Substitutions in a nanobody against a ribonuclease P protein

The target was the ribonuclease P protein component from the Patescibacteria group.

Target sequence: MIPKDKRLISKKDFSRVFSKGRIFHGRGLSAKICRNSLEFSRFGLVISTKVSKKAVLRNKARRRLRSIVGRLLPSIKGNQDVAILARKEVLDMTFEQIETSTIHLLEKVGLLKSGDQP

Starting nanobody, numbered sequentially along the chain: QVQLQESGGGLVQAGGSLRLSCKASGIILSTLQVTWYRQAPGKERELVALISIEGITITVDSVKGRFTISRDNVQNTVYLEMNNLKPEDTAVYYCNAFDPTIFQQYWGQGTQVTVSS

The predicted pose of the binder on its target:
Amino acid sequence: MIPKDKRLISKKDFSRVFSKGRIFHGRGLSAKICRNSLEFSRFGLVISTKVSKKAVLRNKARRRLRSIVGRLLPSIKGNQDVAILARKEVLDMTFEQIETSTIHLLEKVGLLKSGDQP
Amino acid sequence: QVQLQESGGGLVQAGGSLRLSCKASGIILSTLQVTWYRQAPGKERELVALISIEGITITVDSVKGRFTISRDNVQNTVYLEMNNLKPEDTAVYYCNAFDPTIFQQYWGQGTQVTVSS
Repeated sequence: MIPKDKRLISKKDFSRVFSKGRIFHGRGLSAKICRNSLEFSRFGLVISTKVSKKAVLRNKARRRLRSIVGRLLPSIKGNQDVAILARKEVLDMTFEQIETSTIHLLEKVGLLKSGDQP
Repeated sequence: QVQLQESGGGLVQAGGSLRLSCKASGIILSTLQVTWYRQAPGKERELVALISIEGITITVDSVKGRFTISRDNVQNTVYLEMNNLKPEDTAVYYCNAFDPTIFQQYWGQGTQVTVSS
């Protein structure tokens, strides 16, 4: 799960990320990213009705993405507001396909840090 | 033909060490994102460690400081060095290679790790 203080929630913050953010594309997912003034990064998960009109499918995809991002938080750099946008393809992906694609997207945007200590 | 072969599993006492290998043929691991997953009986498969395409390594909190992932490009092999093993590390360990350019995953057959107290 993503802690509440690391969720992108307010309409103002979402609007800023969508209007000013840079966009990066991966398989099934895109990320819009915009710098914030916090020590940590915040995540918003966007699964619109264009992905599916069935709320149960959208909620399943949201839960999977929230779980994946939540587990990766220790390995993610701070100072960024990130909107992760799901595309329809995400509904046909396995959990591991979504997970590995998310990790690659985070690397592509420059958000991964080595969390390992010797 | 693409094949991933895990090896190095076995039975070990708590506090012991094992080194798992994931050797590839038919693909070049240095160009791929490689992930070790594990699955304990009755549980869902979970990510343990990964090495990204650019070489960033990540381990999950439960094994941080005990497990190390590394890559040997000459041998086309990815390793998971597991130290200070605990009974809760008992699982089948799987190697996963992901090529984002063609959106293709490859899986090994798994290697059993059993840690006795």

All structures and binding effects described here were predicted by computation, and none was measured.

The first design had leucine in place of Ile53 and valine in place of Ile56, both in the nanobody's CDR2, and was predicted to be strongly unfavorable for binding. Ile53 had only grazed the target's His104 and Glu107, while Ile56 had rested against its Leu112. The shorter valine may have weakened that hydrophobic contact, but the variant could not be placed reliably on the target. The starting sequence remained the parent sequence.

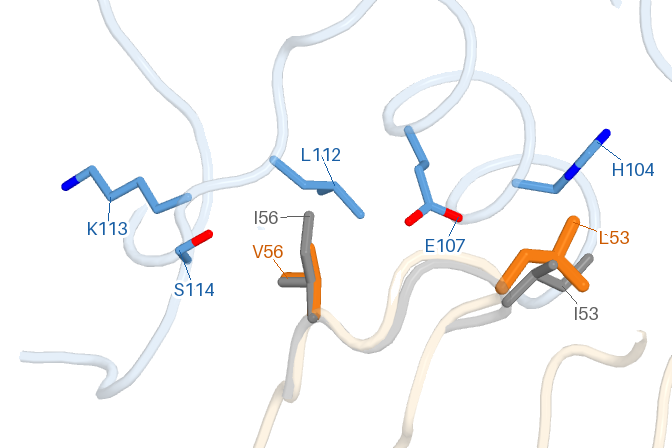
Leu53 and Val56 near the target's His104, Glu107 and Leu112, with old side chains in gray, new ones in orange and target residues in blue. Each close-up shows one of several predicted models, with close polar atoms joined by dashes; the text counts only contacts that most of the models share.

Relative to the parent sequence, aspartate in place of Glu54 with proline in place of Gly55 greatly weakened the predicted association. Glu54 had hydrogen-bonded through its backbone to the target's Glu107, despite their like charges, and Gly55 had lightly touched the same residue. No dependable complex emerged. Aspartate retained the negative charge and proline restricts the backbone, so either could have strained this part of CDR2.

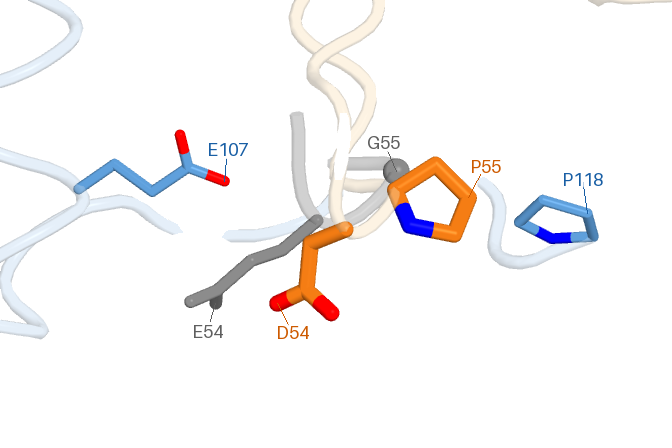
Asp54 and Pro55 with the target's Glu107 and Pro118.

Leucine in place of Ile53, on its own, was a large computed loss for binding and left the nanobody's position uncertain. The faint contacts of Ile53 with the target's His104 and Glu107 did not explain this. Isoleucine branches closer to the backbone than leucine does, which may have mattered for the shape of CDR2.

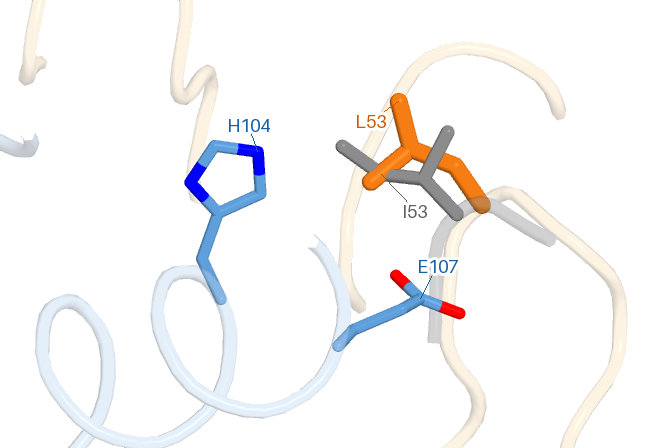
Leu53, overlaid on the parent's pose, near the target's His104 and Glu107.

Methionine in place of Leu50 with histidine in place of Thr57 was predicted to be highly unfavorable. In the parent's CDR2, Leu50 lay against the target's helical Ile103, and Thr57 formed a hydrogen bond with Asp116 in a target loop. A more flexible side chain at 50 or a bulkier one at 57 might have disturbed these contacts, but no trustworthy complex was available to show it.

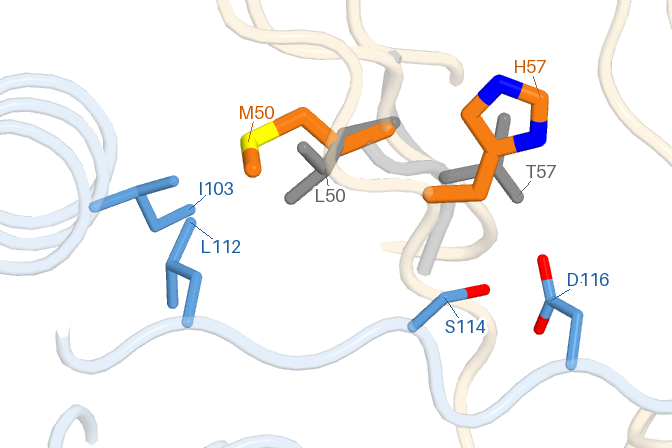
Met50 and His57, overlaid on the parent's pose, with the target's Ile103, Leu112 and Asp116.

In CDR3, glutamate in place of Phe103 with serine in place of Gln105 sharply weakened the modelled association, and the binding mode became unclear. Phe103 had leaned on the target's Arg27. Gln105 had lain against the target's Gln97 and hydrogen-bonded to its Thr100 and the backbone of its Glu96. The design gave up both an aromatic surface and a long polar side chain, and their effects could not be separated.

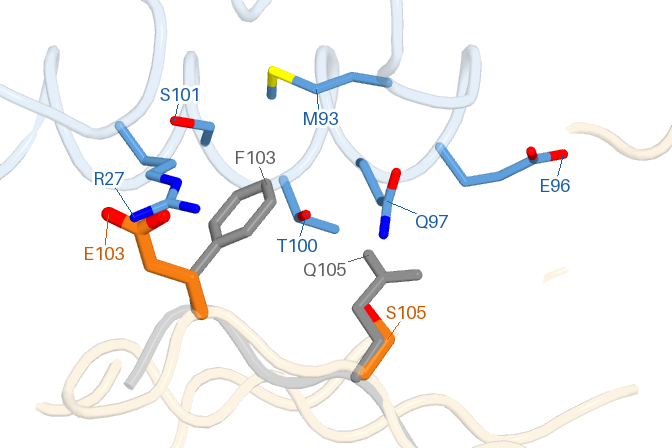
Glu103 and Ser105, overlaid on the parent's pose, with the target's Arg27, Glu96, Gln97 and Thr100.

Tyrosine in place of Ile58 amounted to a heavy predicted loss for binding. This CDR2 isoleucine had nestled against the target's Ser75 and Leu112, and the tyrosine variant found no convincing placement. The aromatic ring was probably too large for the space beside those loop residues.

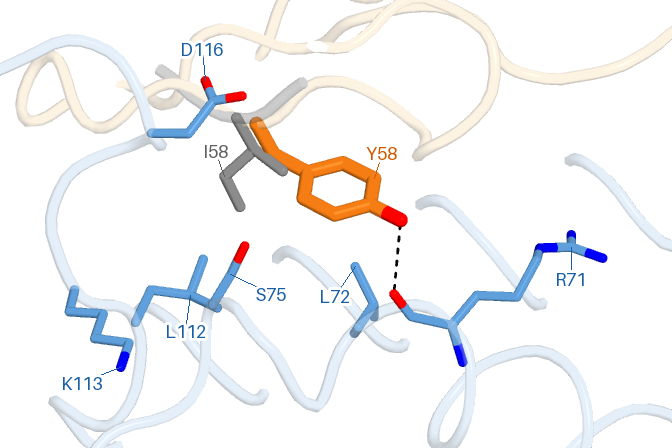
Tyr58 among the target's Arg71, Leu72, Ser75 and Leu112.

Asparagine in place of Ile58 with histidine in place of Asn96 was computed to be very unfavorable, again without a reliable complex. The first substitution put an amide where isoleucine had met the target's Ser75 and Leu112. The second enlarged a CDR3 residue that had only brushed the target's Thr100. Either could have been responsible, so the result did not rule out polar residues at 58.

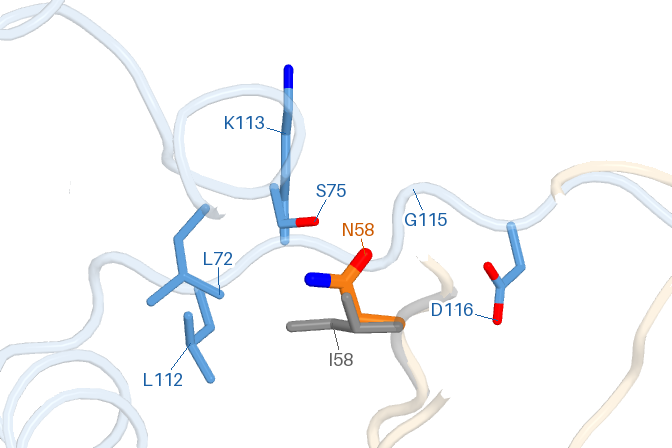
Asn58, overlaid on the parent's pose, near the target's Leu72, Ser75 and Leu112.

Compared with the parent sequence, lysine in place of Glu54 greatly strengthened the predicted association. Like the glutamate, the lysine lay against the target's Glu107 and hydrogen-bonded to it through the backbone, but the close pairing of negative charges was gone. No salt bridge appeared, so relief of repulsion was the likeliest explanation. This design became the parent sequence.

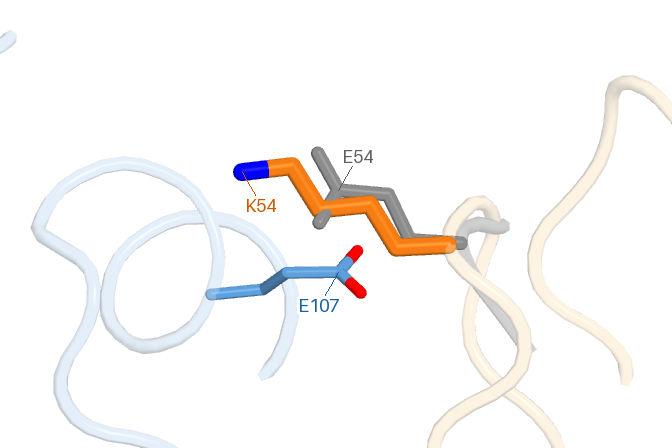
Lys54 beside the target's Glu107.

Leucine in place of Ile53 with histidine in place of Ile56 was a major loss for binding in the prediction. Leu53 kept the backbone hydrogen bond that Ile53 made to the target's Glu107 in the new parent. His56 still lay against the target's Leu112 and Ser114 and added a hydrogen bond to Glu107. The contacts therefore did not account for the loss, although Leu53 had already fared badly alone and may have contributed here.

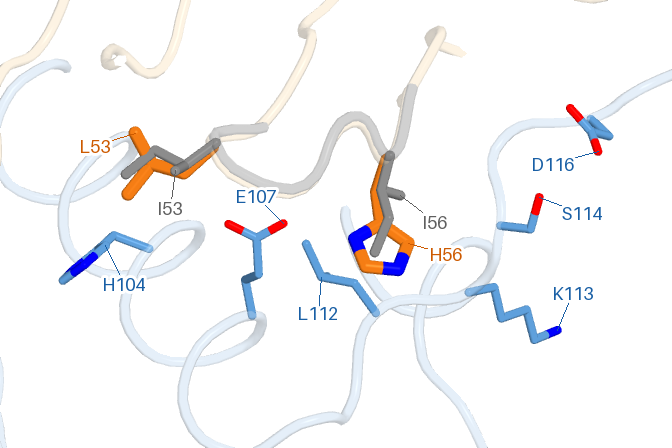
Leu53 and His56 with the target's His104, Glu107, Leu112 and Ser114.

Tryptophan in place of Ser52 was predicted to be severely unfavorable for binding. The small hydroxyl side chain of this CDR2 serine had hydrogen-bonded to the target's Glu107. Tryptophan removed the hydroxyl and probably crowded the target helix, which would explain why the complex could no longer be modelled with confidence.

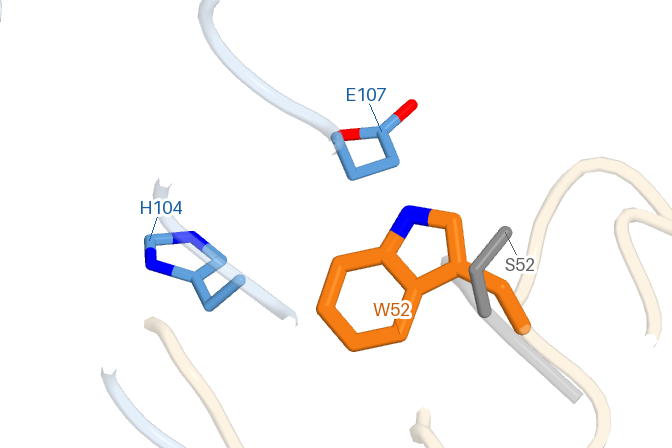
Trp52 near the target's His104 and Glu107.

Against the parent sequence, proline in place of Ser52 with leucine in place of Phe103 weakened the computed association by a wide margin, leaving no credible arrangement. Proline could not donate the hydrogen bond that Ser52 had made to the target's Glu107. Leucine removed the CDR3 ring that had rested on the target's Arg27, where the Phe103 backbone had also formed a hydrogen bond. Neither substitution could be blamed individually.

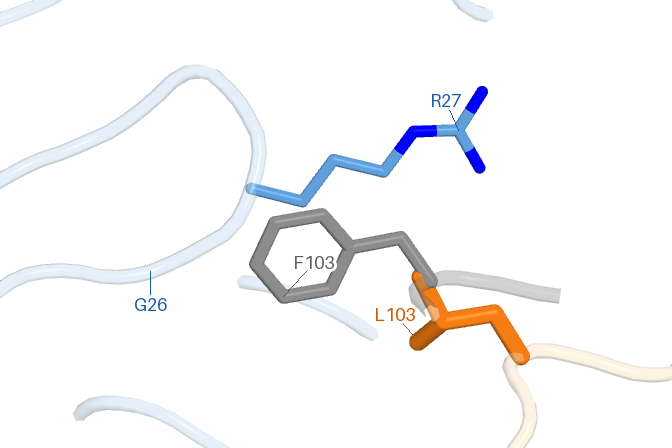
Leu103 near the target's Gly26 and Arg27.

Tryptophan in place of Leu50 with tyrosine in place of Ser52 came out as a large predicted loss for binding. Leu50 had covered the target's Ile103, and Ser52 had bonded to Glu107 one helical turn away. The variant had no well-defined position on the target, plausibly because the two rings overfilled the space between CDR2 and the helix.

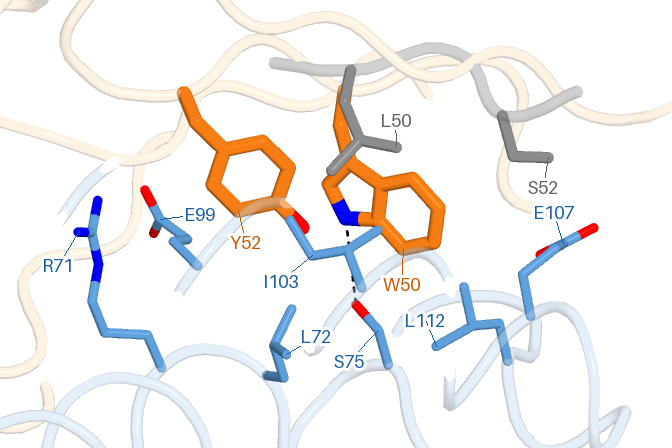
Trp50 and Tyr52 with the target's Leu72, Ile103, Glu107 and Leu112.

Serine in place of Gly55 was predicted to be about neutral for binding. The glycine had made only glancing contact with the target's Glu107, and the serine made no consistent contact at all. This CDR2 position apparently had room for a small side chain but offered it no partner. The parent sequence was retained.

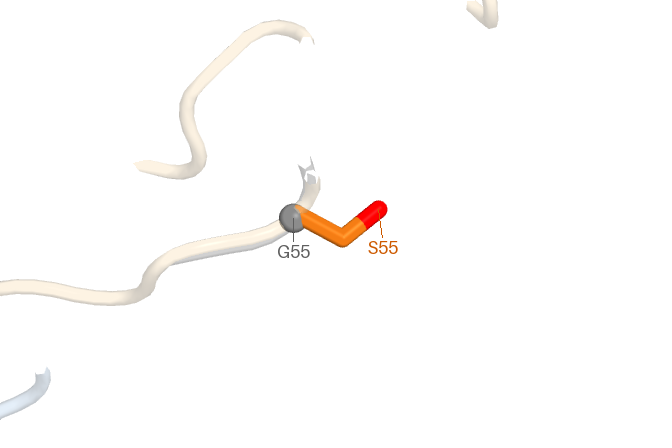
Ser55, with no target residue close enough to be drawn.

Relative to the parent sequence, serine in place of Ile58 with threonine in place of Gln105 strengthened the predicted association. Ile58 had pressed against the target's Ser75 and Leu112, whereas Ser58 hydrogen-bonded to Ser75 and the backbone of Gly115, suggesting that a small hydroxyl suited these loops. Gln105 had contacted the target's Gln97 and hydrogen-bonded to its Thr100, but Thr105 only skimmed them.

Elsewhere, the nanobody's Gln33, Tyr37 and Ile56 gained contact with the target's His104, Thr100 and Lys113, respectively, hinting at a small shift in seating. Neither substitution was tested alone, so the gain belonged to the pair, and both were carried forward into the parent sequence.

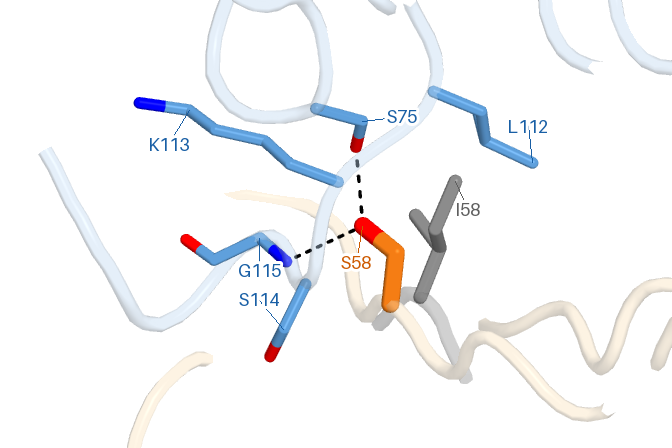
Ser58 with the target's Ser75, Leu112 and Gly115.

Lysine in place of Leu50 was a steep computed loss for binding, with no reliable placement on the target. Leucine had supplied a hydrophobic partner for the target's Ile103, and lysine probably brought a charge into a patch that could not accommodate it. The earlier designs with methionine or tryptophan here were also consistent with a need for leucine's shape.

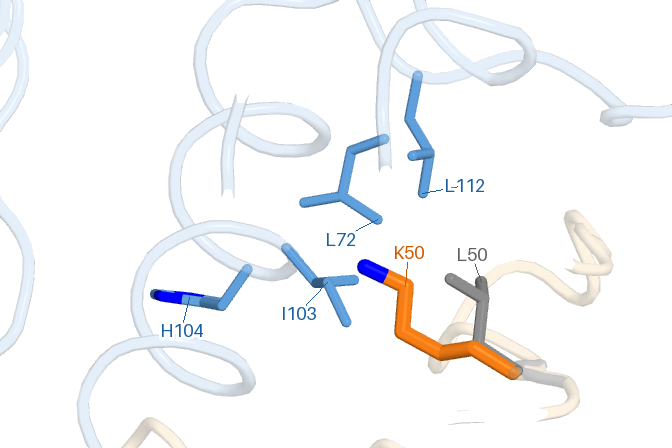
Lys50, overlaid on the parent's pose, near the target's Leu72, Ile103 and Leu112.

Arginine in place of Thr57 was essentially neutral for predicted binding. The threonine's backbone had hydrogen-bonded to the target's Ser114, and the arginine's backbone bonded to that of Gly115 instead. In this parent the position seemed to act through its main chain, leaving the added charge with little to do. Threonine was kept.

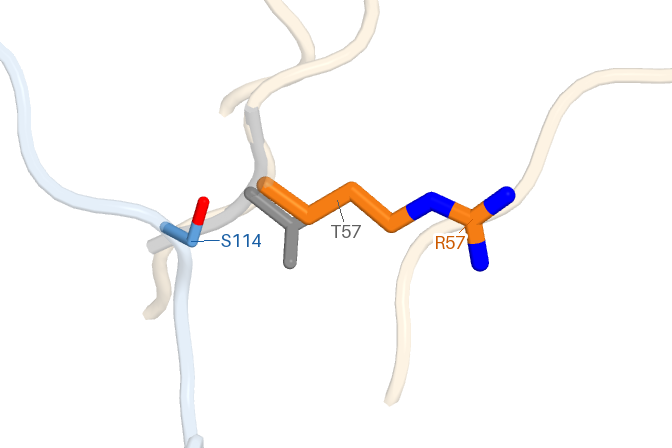
Arg57 near the target's Ser114.

Tryptophan in place of Ser52 with valine in place of Ile56 left the modelled association far weaker than the parent's, and the orientation was unresolved. Ser52 had touched and hydrogen-bonded to the target's Glu107, while Ile56 had lain along its Leu112 and Lys113. Trp52 alone had been similarly damaging in an earlier parent, so the design revealed little about valine.

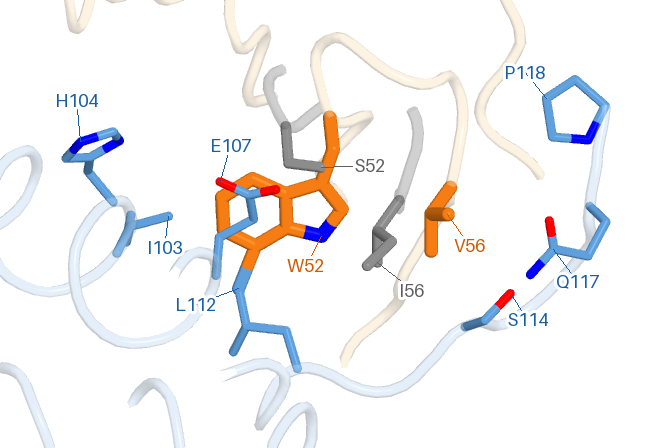
Trp52 and Val56 with the target's Ile103, His104, Glu107 and Leu112.

Leucine in place of Ile53 with tryptophan in place of Ile56 was a large predicted loss for binding. Trp56 extended the isoleucine's contacts with the target's Leu112 and Lys113 to Ser75 and Ser114, and hydrogen-bonded to the Lys113 backbone. However, position 53 lost its backbone hydrogen bond to the target's Glu107, and the nanobody's Gln33 and Tyr37 no longer rested on the target's His104 and Thr100. The larger ring may have gained loop contact at the expense of the helix, though Leu53 could also have caused the loss.

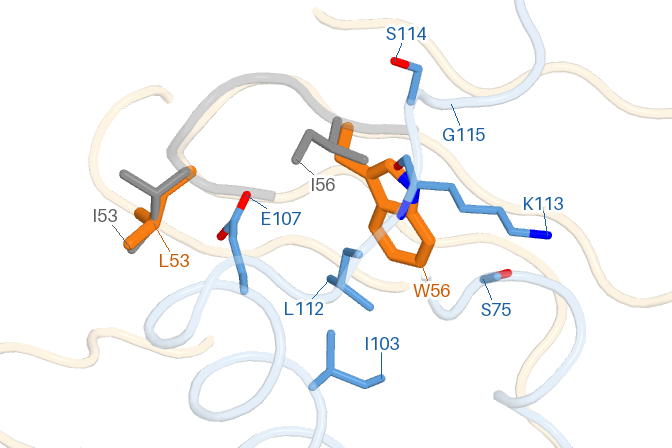
Leu53 and Trp56 with the target's Ser75, Glu107, Leu112, Lys113 and Ser114.

Lysine in place of Leu29, in CDR1, was predicted to be favorable for binding. Neither side chain made lasting contact with the target, and the nanobody's Tyr37 lost its contact with the target's Thr100, so the contacts did not explain the gain. An indirect effect on CDR1 shape or surface charge was possible. The substitution was kept.

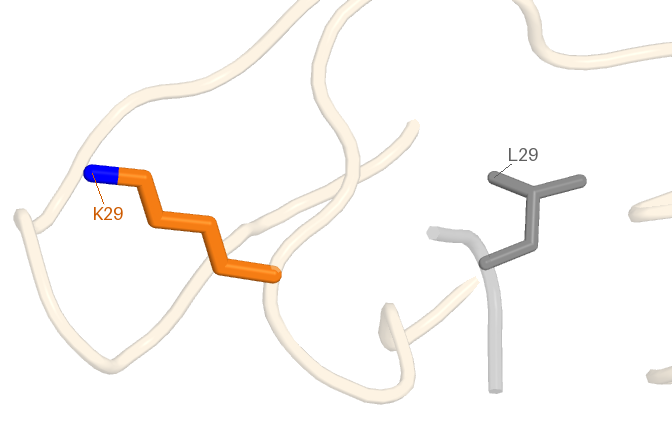
Lys29, with the earlier nanobody overlaid on the new pose and no target residue close enough to be drawn.

That design was the best overall. It carried Lys29, Lys54, Ser58 and Thr105, had a confidently modelled interface, and was predicted to bind far better than the starting nanobody.

Final sequence: QVQLQESGGGLVQAGGSLRLSCKASGIIKSTLQVTWYRQAPGKERELVALISIKGITSTVDSVKGRFTISRDNVQNTVYLEMNNLKPEDTAVYYCNAFDPTIFQTYWGQGTQVTVSS

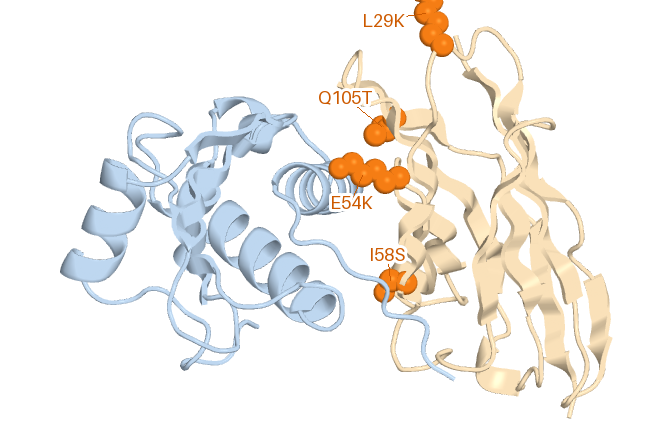
The whole final complex, with the target in pale blue, the nanobody in pale orange and the side chains that differ from the start as orange spheres.

The predictions favored a binder that followed the target helix from Glu96 to Glu107. The target's Glu107 was the focus of CDR2, taking hydrogen bonds from the Ser52 side chain and the backbones of Ile53 and Lys54. The preferred combination was a small hydroxyl at 52, isoleucine at 53 and lysine rather than an acid at 54, with hydrophobic Leu50 against the target's Ile103. Beside the helix, Ile56 covered the target's Leu112 to Ser114, the Thr57 backbone bonded to the same loop, and the small, polar Ser58 bonded to the target's Ser75.

In CDR3, aromatic Phe103 lay on the target's Gly26 and Arg27, and Thr105 hydrogen-bonded to its Gln97 in the final model. The nanobody's Gln33, Phe98 and Pro100 met the target's His104, while framework residues Tyr37, Leu47 and Trp107 covered its Glu96 and Glu99, although none of these was varied. Lysine was favored at 29 for unclear reasons, and serine at 55 and arginine at 57 were tolerated without benefit.

The predictions argued against negative charge beside the target's Glu107, lysine at 50, leucine at 53, and large rings at 52 or 58. Designs replacing Ile56 or Phe103 also fared badly, but always carried another substitution, so the case for keeping those residues was less certain.